# Fitting a nanobody to an eL8-family protein

How should a binder cover a surface that is both oily and positively charged? The target here, a bacterial ribosomal protein eL8/eL30/eS12/Gadd45 domain-containing protein, presents a mostly helical site where leucine, isoleucine and phenylalanine lie among arginine and lysine. Burying the oily groups is favorable, but taking water from a charge is costly unless it finds a partner.

Target sequence: MSSEKNRRTANLLSICIKAGKTVRGFDSAVEAVRDGTACCVLTASDSSEKTVKEVGFYCGKFGIRHFRTELSKFDIGRLCGKETGVVAVTDKGFADGFERIISDGSQ

Starting nanobody: EVQLVESGGGLVQPGRSLTLSCAASGFSVSTSGVGWYRQAPGKQRELVAAIVDGIINYADSVKGRFTISRDNAKNSIYLQMNSLRPEDTALYYCAALVGSGFTFYWGQGTQVTVSS

Here is the predicted structure of the unmutated complex.
């Protein structure tokens, strides 16, 4: 079961959204990457391989962290009010938190 | 039943300090995402500080002045507010994210007024 990392990610994302520190959707996320407001980008577990590849390309080009989550589009939709495969995080503290959760799983 | 009860608000002069307390029941603050939000008249509710999985986040406007903490034994959440400014005037809410249902619970709020 990968449910603990999934729970931690969902909890942090919920609070991040409530704090107004996200933009959602592929186009909005890429814009945030390009203009420097994105601190990281999250992709859903069931995002198409094309979407994940394109997000990874833009994040790599602009030096922005990209995290592939275990949250589905449905899970993210429950948090945001609309299903999406892509969420940009616009606050460094939250972005560092997502990185910590992902790396904590290797310990 | 989940309950959050805030206390410690009041009228204070600029530059002074206050500590807000939030007594939680019906869940454990140690395993939940917890935080403080505030709402000034005519404005949207905004994050002040949150603790999620040991990760602490502050609004930029309060960094260095406010400190969030929790006491797991008392099942309580605190907000130490130093160097208060008039723009910190707001109704302060304790909030918790409880369980796997992604549900926020809110207290009734405690008023903080910073005025000369």
């Amino acid at each position: 079961m990968s449910s603990e990392k999934n729970r931690r990610t969902a909890n942090l994302l919920s609070i991040c959204i409530k704090a107004g520190k996200t933009v959602r959707g592929f186009d909005s996320a890429v814009e945030a990457v390009r203009d420097g407001t994105a601190c990281c980008v999250l992709t859903a577990s069931d995002s198409s391989e094309k979407t994940v590849k394109e997000v990874g390309f833009y994040c790599g080009k602009f030096g922005i962290r990209h995290f592939r989550t275990e949250l589905s589009k449905f899970d993210i939709g429950r948090l945001c009010g609309k299903e999406t495969g892509v969420v940009a995080v616009t606050d460094k503290g939250f972005a560092d938190g997502f990185e910590r959760i992902i790396s904590d799983g290797s310990q | 039943e989940v309950q959050l009860v805030e206390s410690g608000g009041g009228l204070v002069q600029p530059g002074r300090s206050l500590t807000l307390s939030c007594a939680a029941s019906g869940f454990s603050v140690s395993t939940s995402g917890v935080g403080w939000y505030r709402q000034a008249p005519g404005k949207q509710r905004e994050l002040v500080a949150a603790i999620v999985d040991g990760i602490i986040n502050y609004a930029d406007s309060v960094k260095g002045r406010f400190t969030i903490s929790r006491d797991n034994a008392k099942n309580s959440i605190y907000l130490q507010m130093n160097s208060l400014r008039p723009e910190d005037t707001a109704l302060y809410y304790c909030a918790a994210l409880v369980g796997s249902g992604f549900t926020f619970y809110w207290g009734q709020g405690t008023q903080v007024t910073v005025s000369s």

Numbering runs sequentially along each chain, without an antibody scheme. All structures and binding changes here are computed, not measured. Each variant makes one mutation in the incumbent, the best design so far, and is compared with it.

## S to I at position 100

Does this CDR3 mutation weaken or strengthen the association? It is predicted to weaken it.

The serine only grazes target R78. The isoleucine variant cannot be placed reliably, so its contacts offer no explanation.

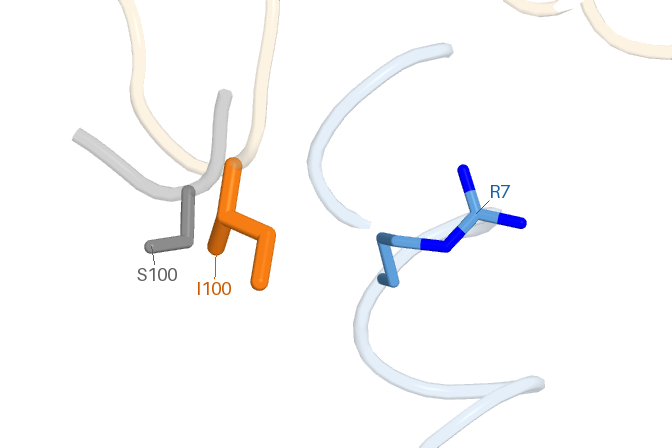
S to I at binder position 100 near target R7, with the old side chain gray, the new one orange and the target blue. Dashes in these pictures mark polar contacts in a single prediction; the text counts only contacts that most of the models share.

## G to D at position 54

Would you expect this CDR2 mutation to loosen the binder's hold? No, the predicted hold is far tighter, and this variant becomes the incumbent.

Glycine hardly reaches target R100. Aspartate forms salt bridges with target R8 and R100, and its backbone hydrogen-bonds to R100. Binder N57 also gains a hydrogen bond to target D91. Charge pairing may help, as may simply replacing a flexible glycine.

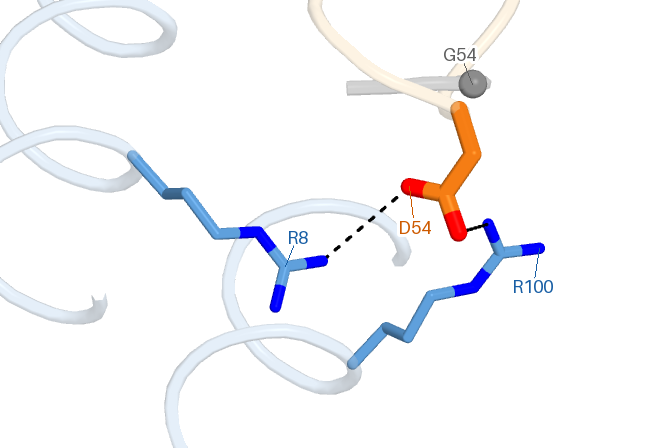
G to D at binder position 54, with target R8 and R100.

## D to W at position 54

What does tryptophan here do to binding? Nothing notable is predicted, so D54 stays.

The aspartate's polar bonds give way to packing against target R8, R100, I101 and D104. A broad ring can lie along arginine side chains, which apparently compensates for the lost charge.

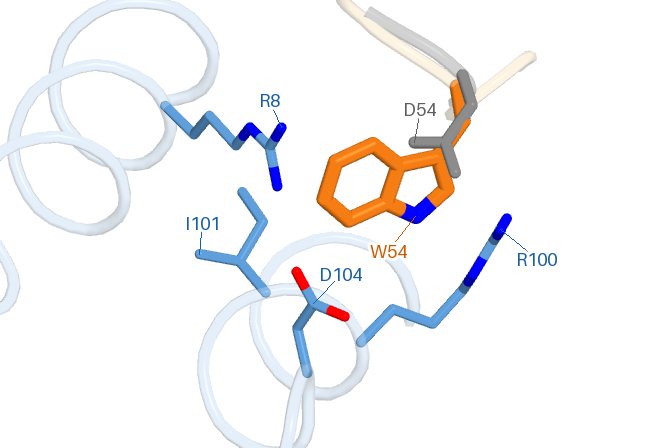
D to W at binder position 54, with target R8, R100, I101 and D104.

## D to R at position 53

Would arginine at this CDR2 position make the binder behave differently from the incumbent? Yes, it is predicted to bind far more weakly.

The aspartate forms salt bridges with target R7 and R8. No trustworthy pose emerges for the variant, but repulsion between positive charges is a likely cause.

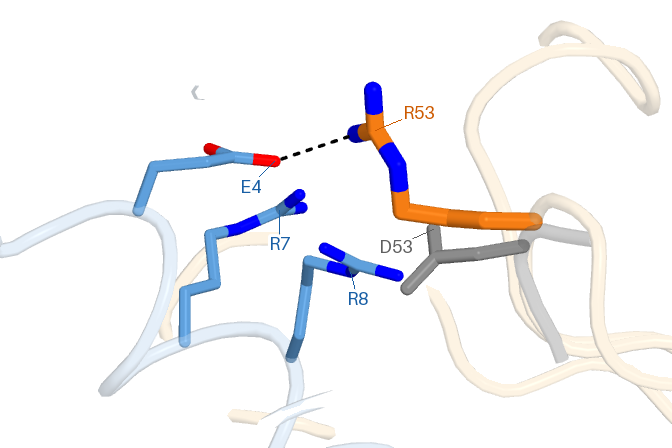
D to R at binder position 53, with target E4, R7 and R8.

## G to R at position 33

What's the outcome of putting arginine at this CDR1 position? A large reduction in predicted binding.

Glycine just brushes target I15, and the variant's placement is uncertain. There may be no room for a long, charged side chain beside that hydrophobic residue.

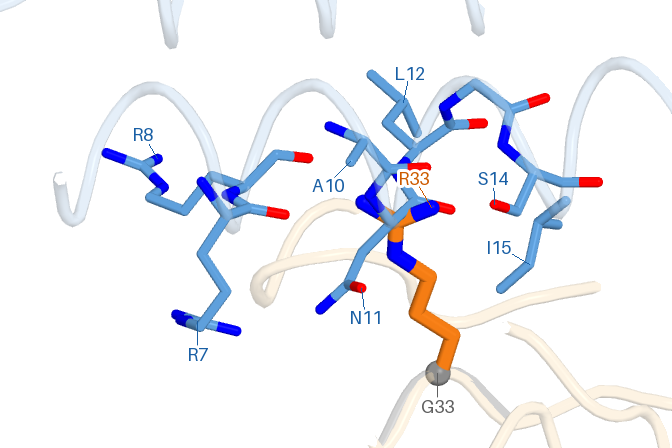
G to R at binder position 33, laid onto the earlier design's pose, with target residues including N11, L12 and I15.

## I to T at position 55

What happens to binding with threonine at this CDR2 position? It likely drops sharply.

Isoleucine rests against target L12, G97 and I101, while threonine keeps only L12. The hydrogen bonds from binder D54 to target R100 and from binder N57 to target D91 also disappear. The shorter side chain seems to underfill this spot and unsettle its neighbors.

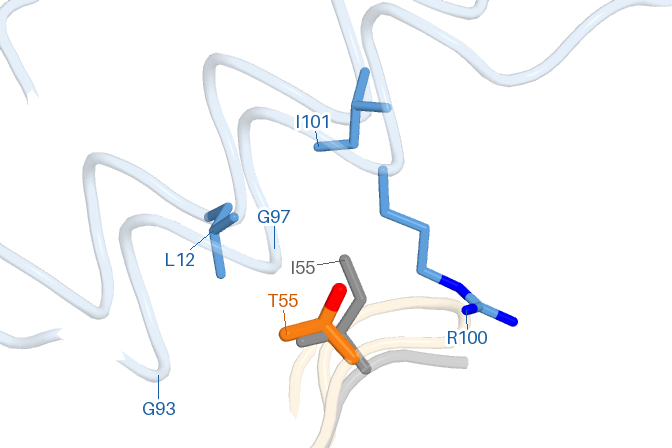
I to T at binder position 55, with target L12, G93, G97, R100 and I101.

## G to Y at position 99

Does tyrosine at this CDR3 position weaken or strengthen the association? It greatly strengthens the modelled association, and Y99 is carried forward.

Glycine has no consistent contact, whereas tyrosine lies against target N6, R7 and A10. New hydrogen bonds join the backbone of binder T31 to target N11, and binder Y37 to the backbone of target I15. The added coverage and bonds plausibly outweigh some packing lost elsewhere.

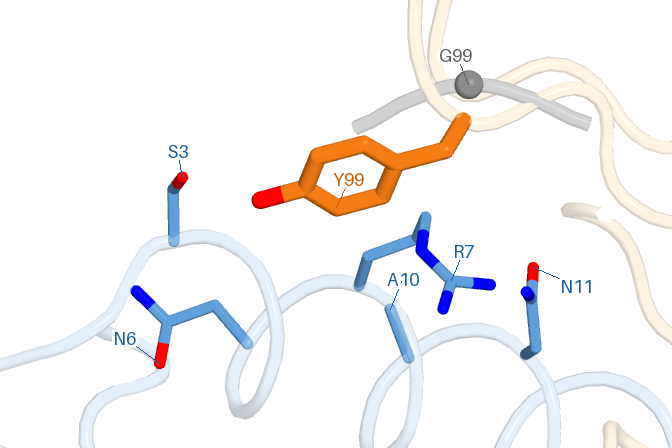
G to Y at binder position 99, with the old binder laid onto the new pose beside target residues including N6, R7 and A10.

## F to W at position 104

Would you expect this CDR3 mutation to loosen the hold? Yes, the predicted hold is far looser.

Phenylalanine sits against target S14 and K18. The tryptophan variant has no dependable pose, so crowding by the larger ring is only a guess.

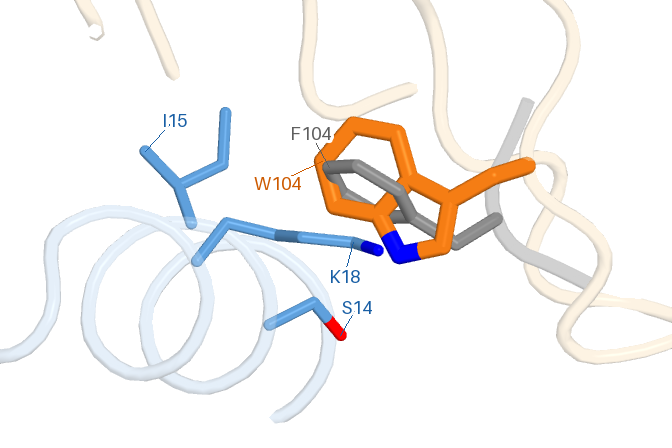
F to W at binder position 104, with target S14, I15 and K18.

## L to F at position 97

What does phenylalanine at this CDR3 position do? It strengthens predicted binding, and F97 joins the incumbent.

Leucine touches target A10, S14 and L79. Phenylalanine keeps these and adds N11, probably filling the space better, although the backbone of binder G101 loses a hydrogen bond to target R78.

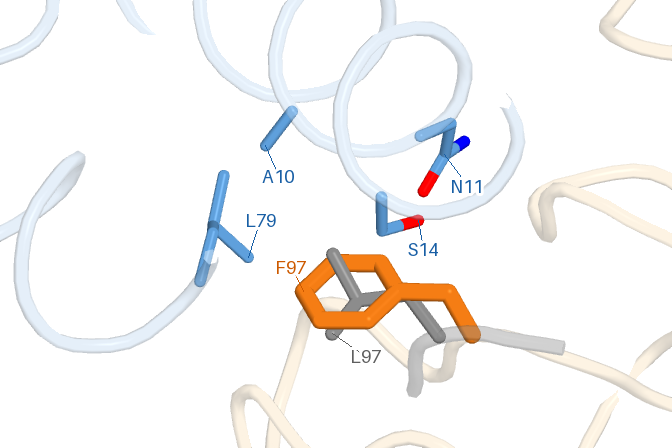
L to F at binder position 97, with target A10, N11, S14 and L79.

## D to I at position 54

Would isoleucine here bind any differently from the incumbent's aspartate? Essentially no differently, by prediction.

A salt bridge with target R8 is traded for packing on target R100, and binder D53 loses its bridge to target R7. Since tryptophan also matches aspartate, having a side chain here seems to matter more than its charge.

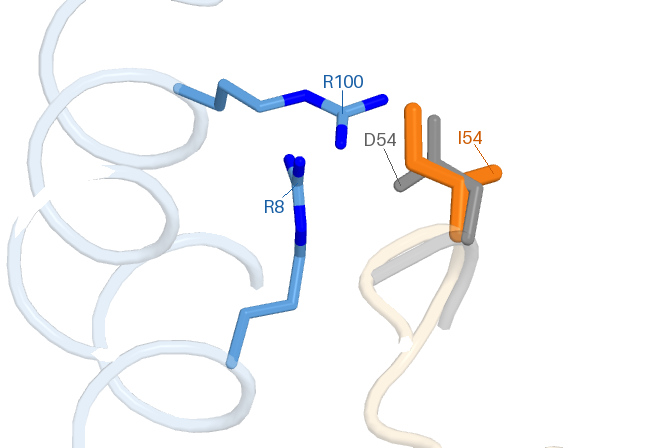
D to I at binder position 54, with target R8 and R100.

## N to L at position 57

What's the outcome of leucine at this CDR2 position? No meaningful shift in computed binding.

Leucine gives up the hydrogen bond to target D91 but still touches target G93 and F94. That bond may be worth little, perhaps because water can replace it.

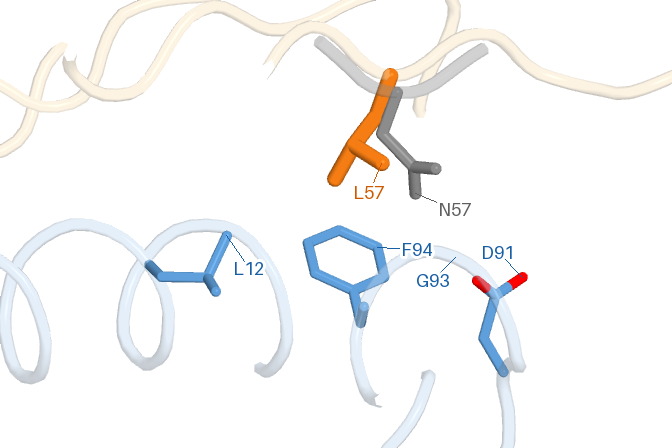
N to L at binder position 57, with target L12, D91, G93 and F94.

## F to V at position 97

What happens to binding when valine replaces this ring? It is expected to go down.

Valine keeps target N11 and S14 and picks up I15, but no longer reaches A10 or L79. Binder T31, N57 and Y99 lose some packing too. Together with leucine's result, this suggests that the position rewards a larger side chain.

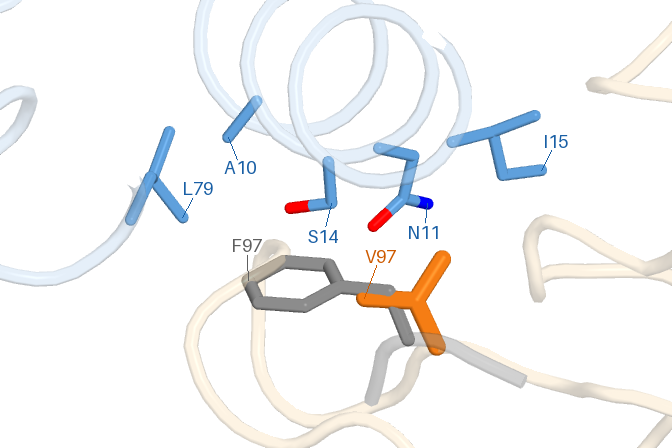
F to V at binder position 97, with target A10, N11, S14, I15 and L79.

## F to Y at position 102

Does adding a hydroxyl to this CDR3 ring weaken or strengthen the association? Neither, according to the prediction.

Both rings nestle against target A10, D75, R78 and L79. Tyrosine adds a hydrogen bond to the backbone of target D75, which may only repay the cost of taking its hydroxyl out of water.

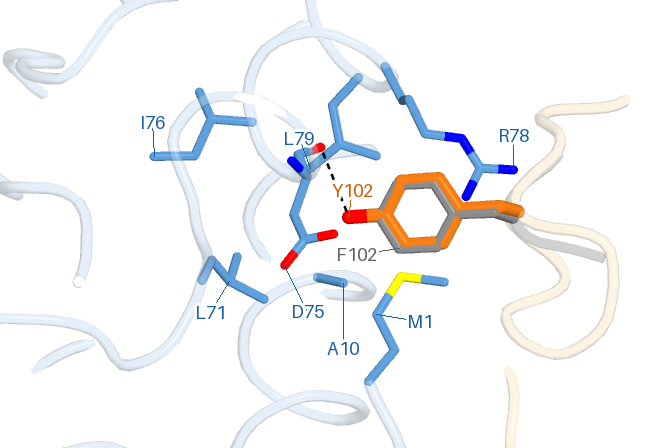
F to Y at binder position 102, with target residues including A10, D75, R78 and L79.

## N to V at position 57

Would you expect valine here to loosen the hold? No, the modelled hold is about the same.

Like leucine, valine cannot hydrogen-bond to target D91 but retains target G93 and F94. A compact side chain appears sufficient.

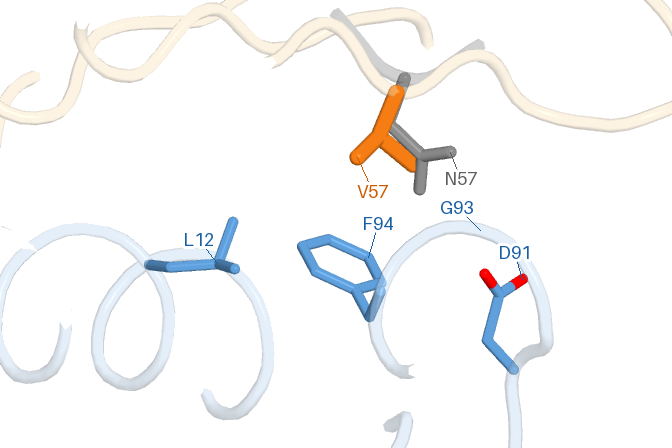
N to V at binder position 57, with target L12, D91, G93 and F94.

## D to S at position 53

What does serine here do to binding? Predicted binding holds steady.

The salt bridges with target R7 and R8 give way to a hydrogen bond with R8. Given arginine's result, the position seems to tolerate losing its negative charge but not taking on a bulky positive one.

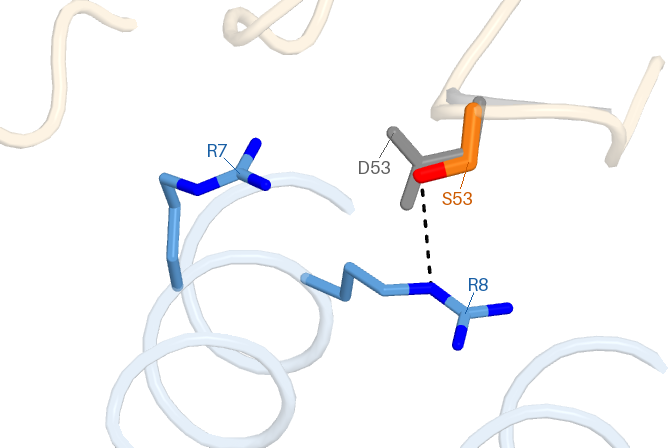
D to S at binder position 53, with target R7 and R8.

## N to I at position 57

Would isoleucine here set the binder apart from the incumbent? No, computed binding is essentially unchanged.

Again the bond to target D91 goes while contact with target G93 and F94 remains. Extra hydrophobic character may offset the lost bond, or neither may matter much.

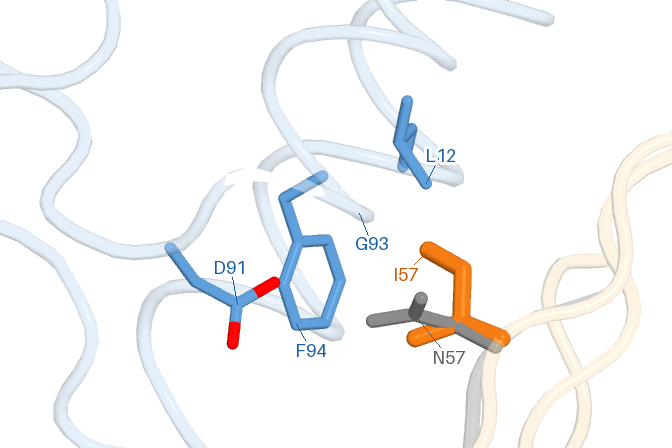
N to I at binder position 57, with target L12, D91, G93 and F94.

## S to Y at position 32

What's the outcome of tyrosine at this CDR1 position? A reduction in predicted binding.

Serine and tyrosine both merely skim target N11, so the contacts do not explain the loss.

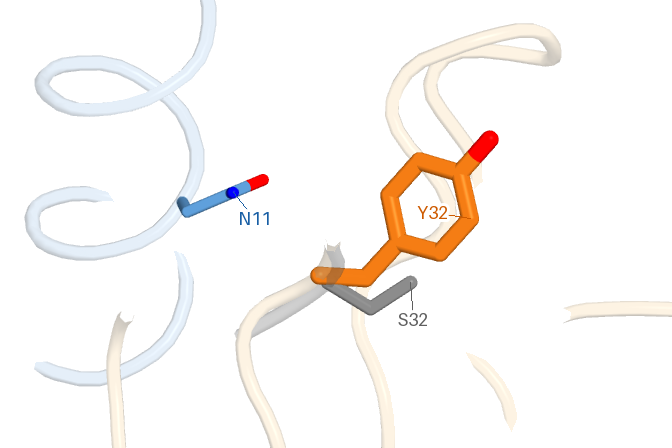
S to Y at binder position 32, with target N11.

## I to Q at position 55

What happens to binding with glutamine here? It likely stays put, and I55 is kept.

Glutamine still touches target L12, but trades packing on G97, R100 and I101 for hydrogen bonds to target R100 and the backbone of G93. It is polar like threonine, but its greater reach may let it make up the loss.

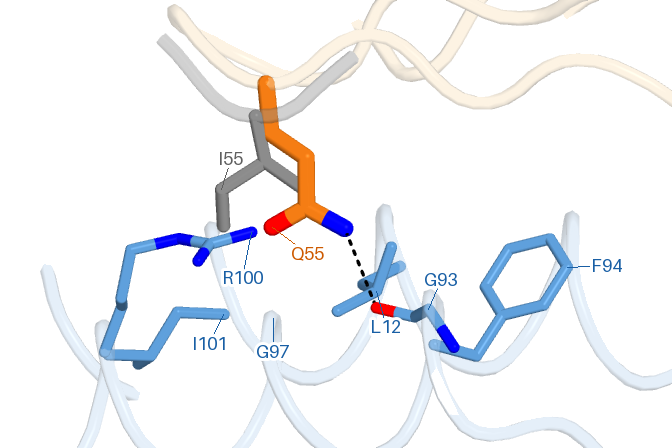
I to Q at binder position 55, with target residues including L12, G93 and R100.

## What this target wants from a binder

The best design combines G to D at position 54, G to Y at position 99 and L to F at position 97. It is predicted to bind far better than the start, with a confidently modelled interface.

Final nanobody: EVQLVESGGGLVQPGRSLTLSCAASGFSVSTSGVGWYRQAPGKQRELVAAIVDDIINYADSVKGRFTISRDNAKNSIYLQMNSLRPEDTALYYCAAFVYSGFTFYWGQGTQVTVSS

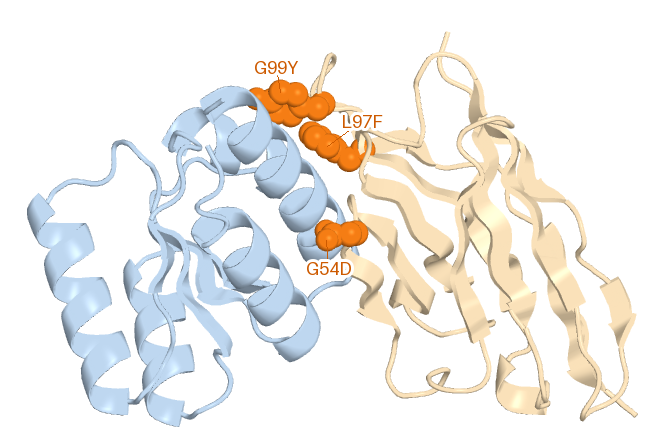
The final complex, with the target pale blue, the binder pale orange and the side chains that differ from the start as orange spheres.

The predictions favor an aromatic CDR3 spread over the target's helices. Binder Y99 covers target N6, R7 and A10, while binder F97 spans from target A10 to L79. Position 102 accepts phenylalanine or tyrosine, but position 104 prefers phenylalanine to tryptophan. Framework residues Y37, L47 and W106 extend the interface over target K18, A19 and F94, though they go untested.

In CDR2, the predictions allow more choice. Position 53 suits a small acidic or polar residue. Position 54 favors aspartate over glycine, with tryptophan or isoleucine serving about as well as aspartate. Position 55 appears to need the reach of isoleucine or glutamine, and position 57 accepts asparagine or a branched hydrophobic side chain.

The modelled results argue against arginine at binder positions 33 and 53, shrinking 55 to threonine or 97 to valine, and placing tyrosine at 32 or isoleucine at 100. Overall, they favor added bulk only where it reaches more of the target, and they give little reward for an extra hydrogen bond alone.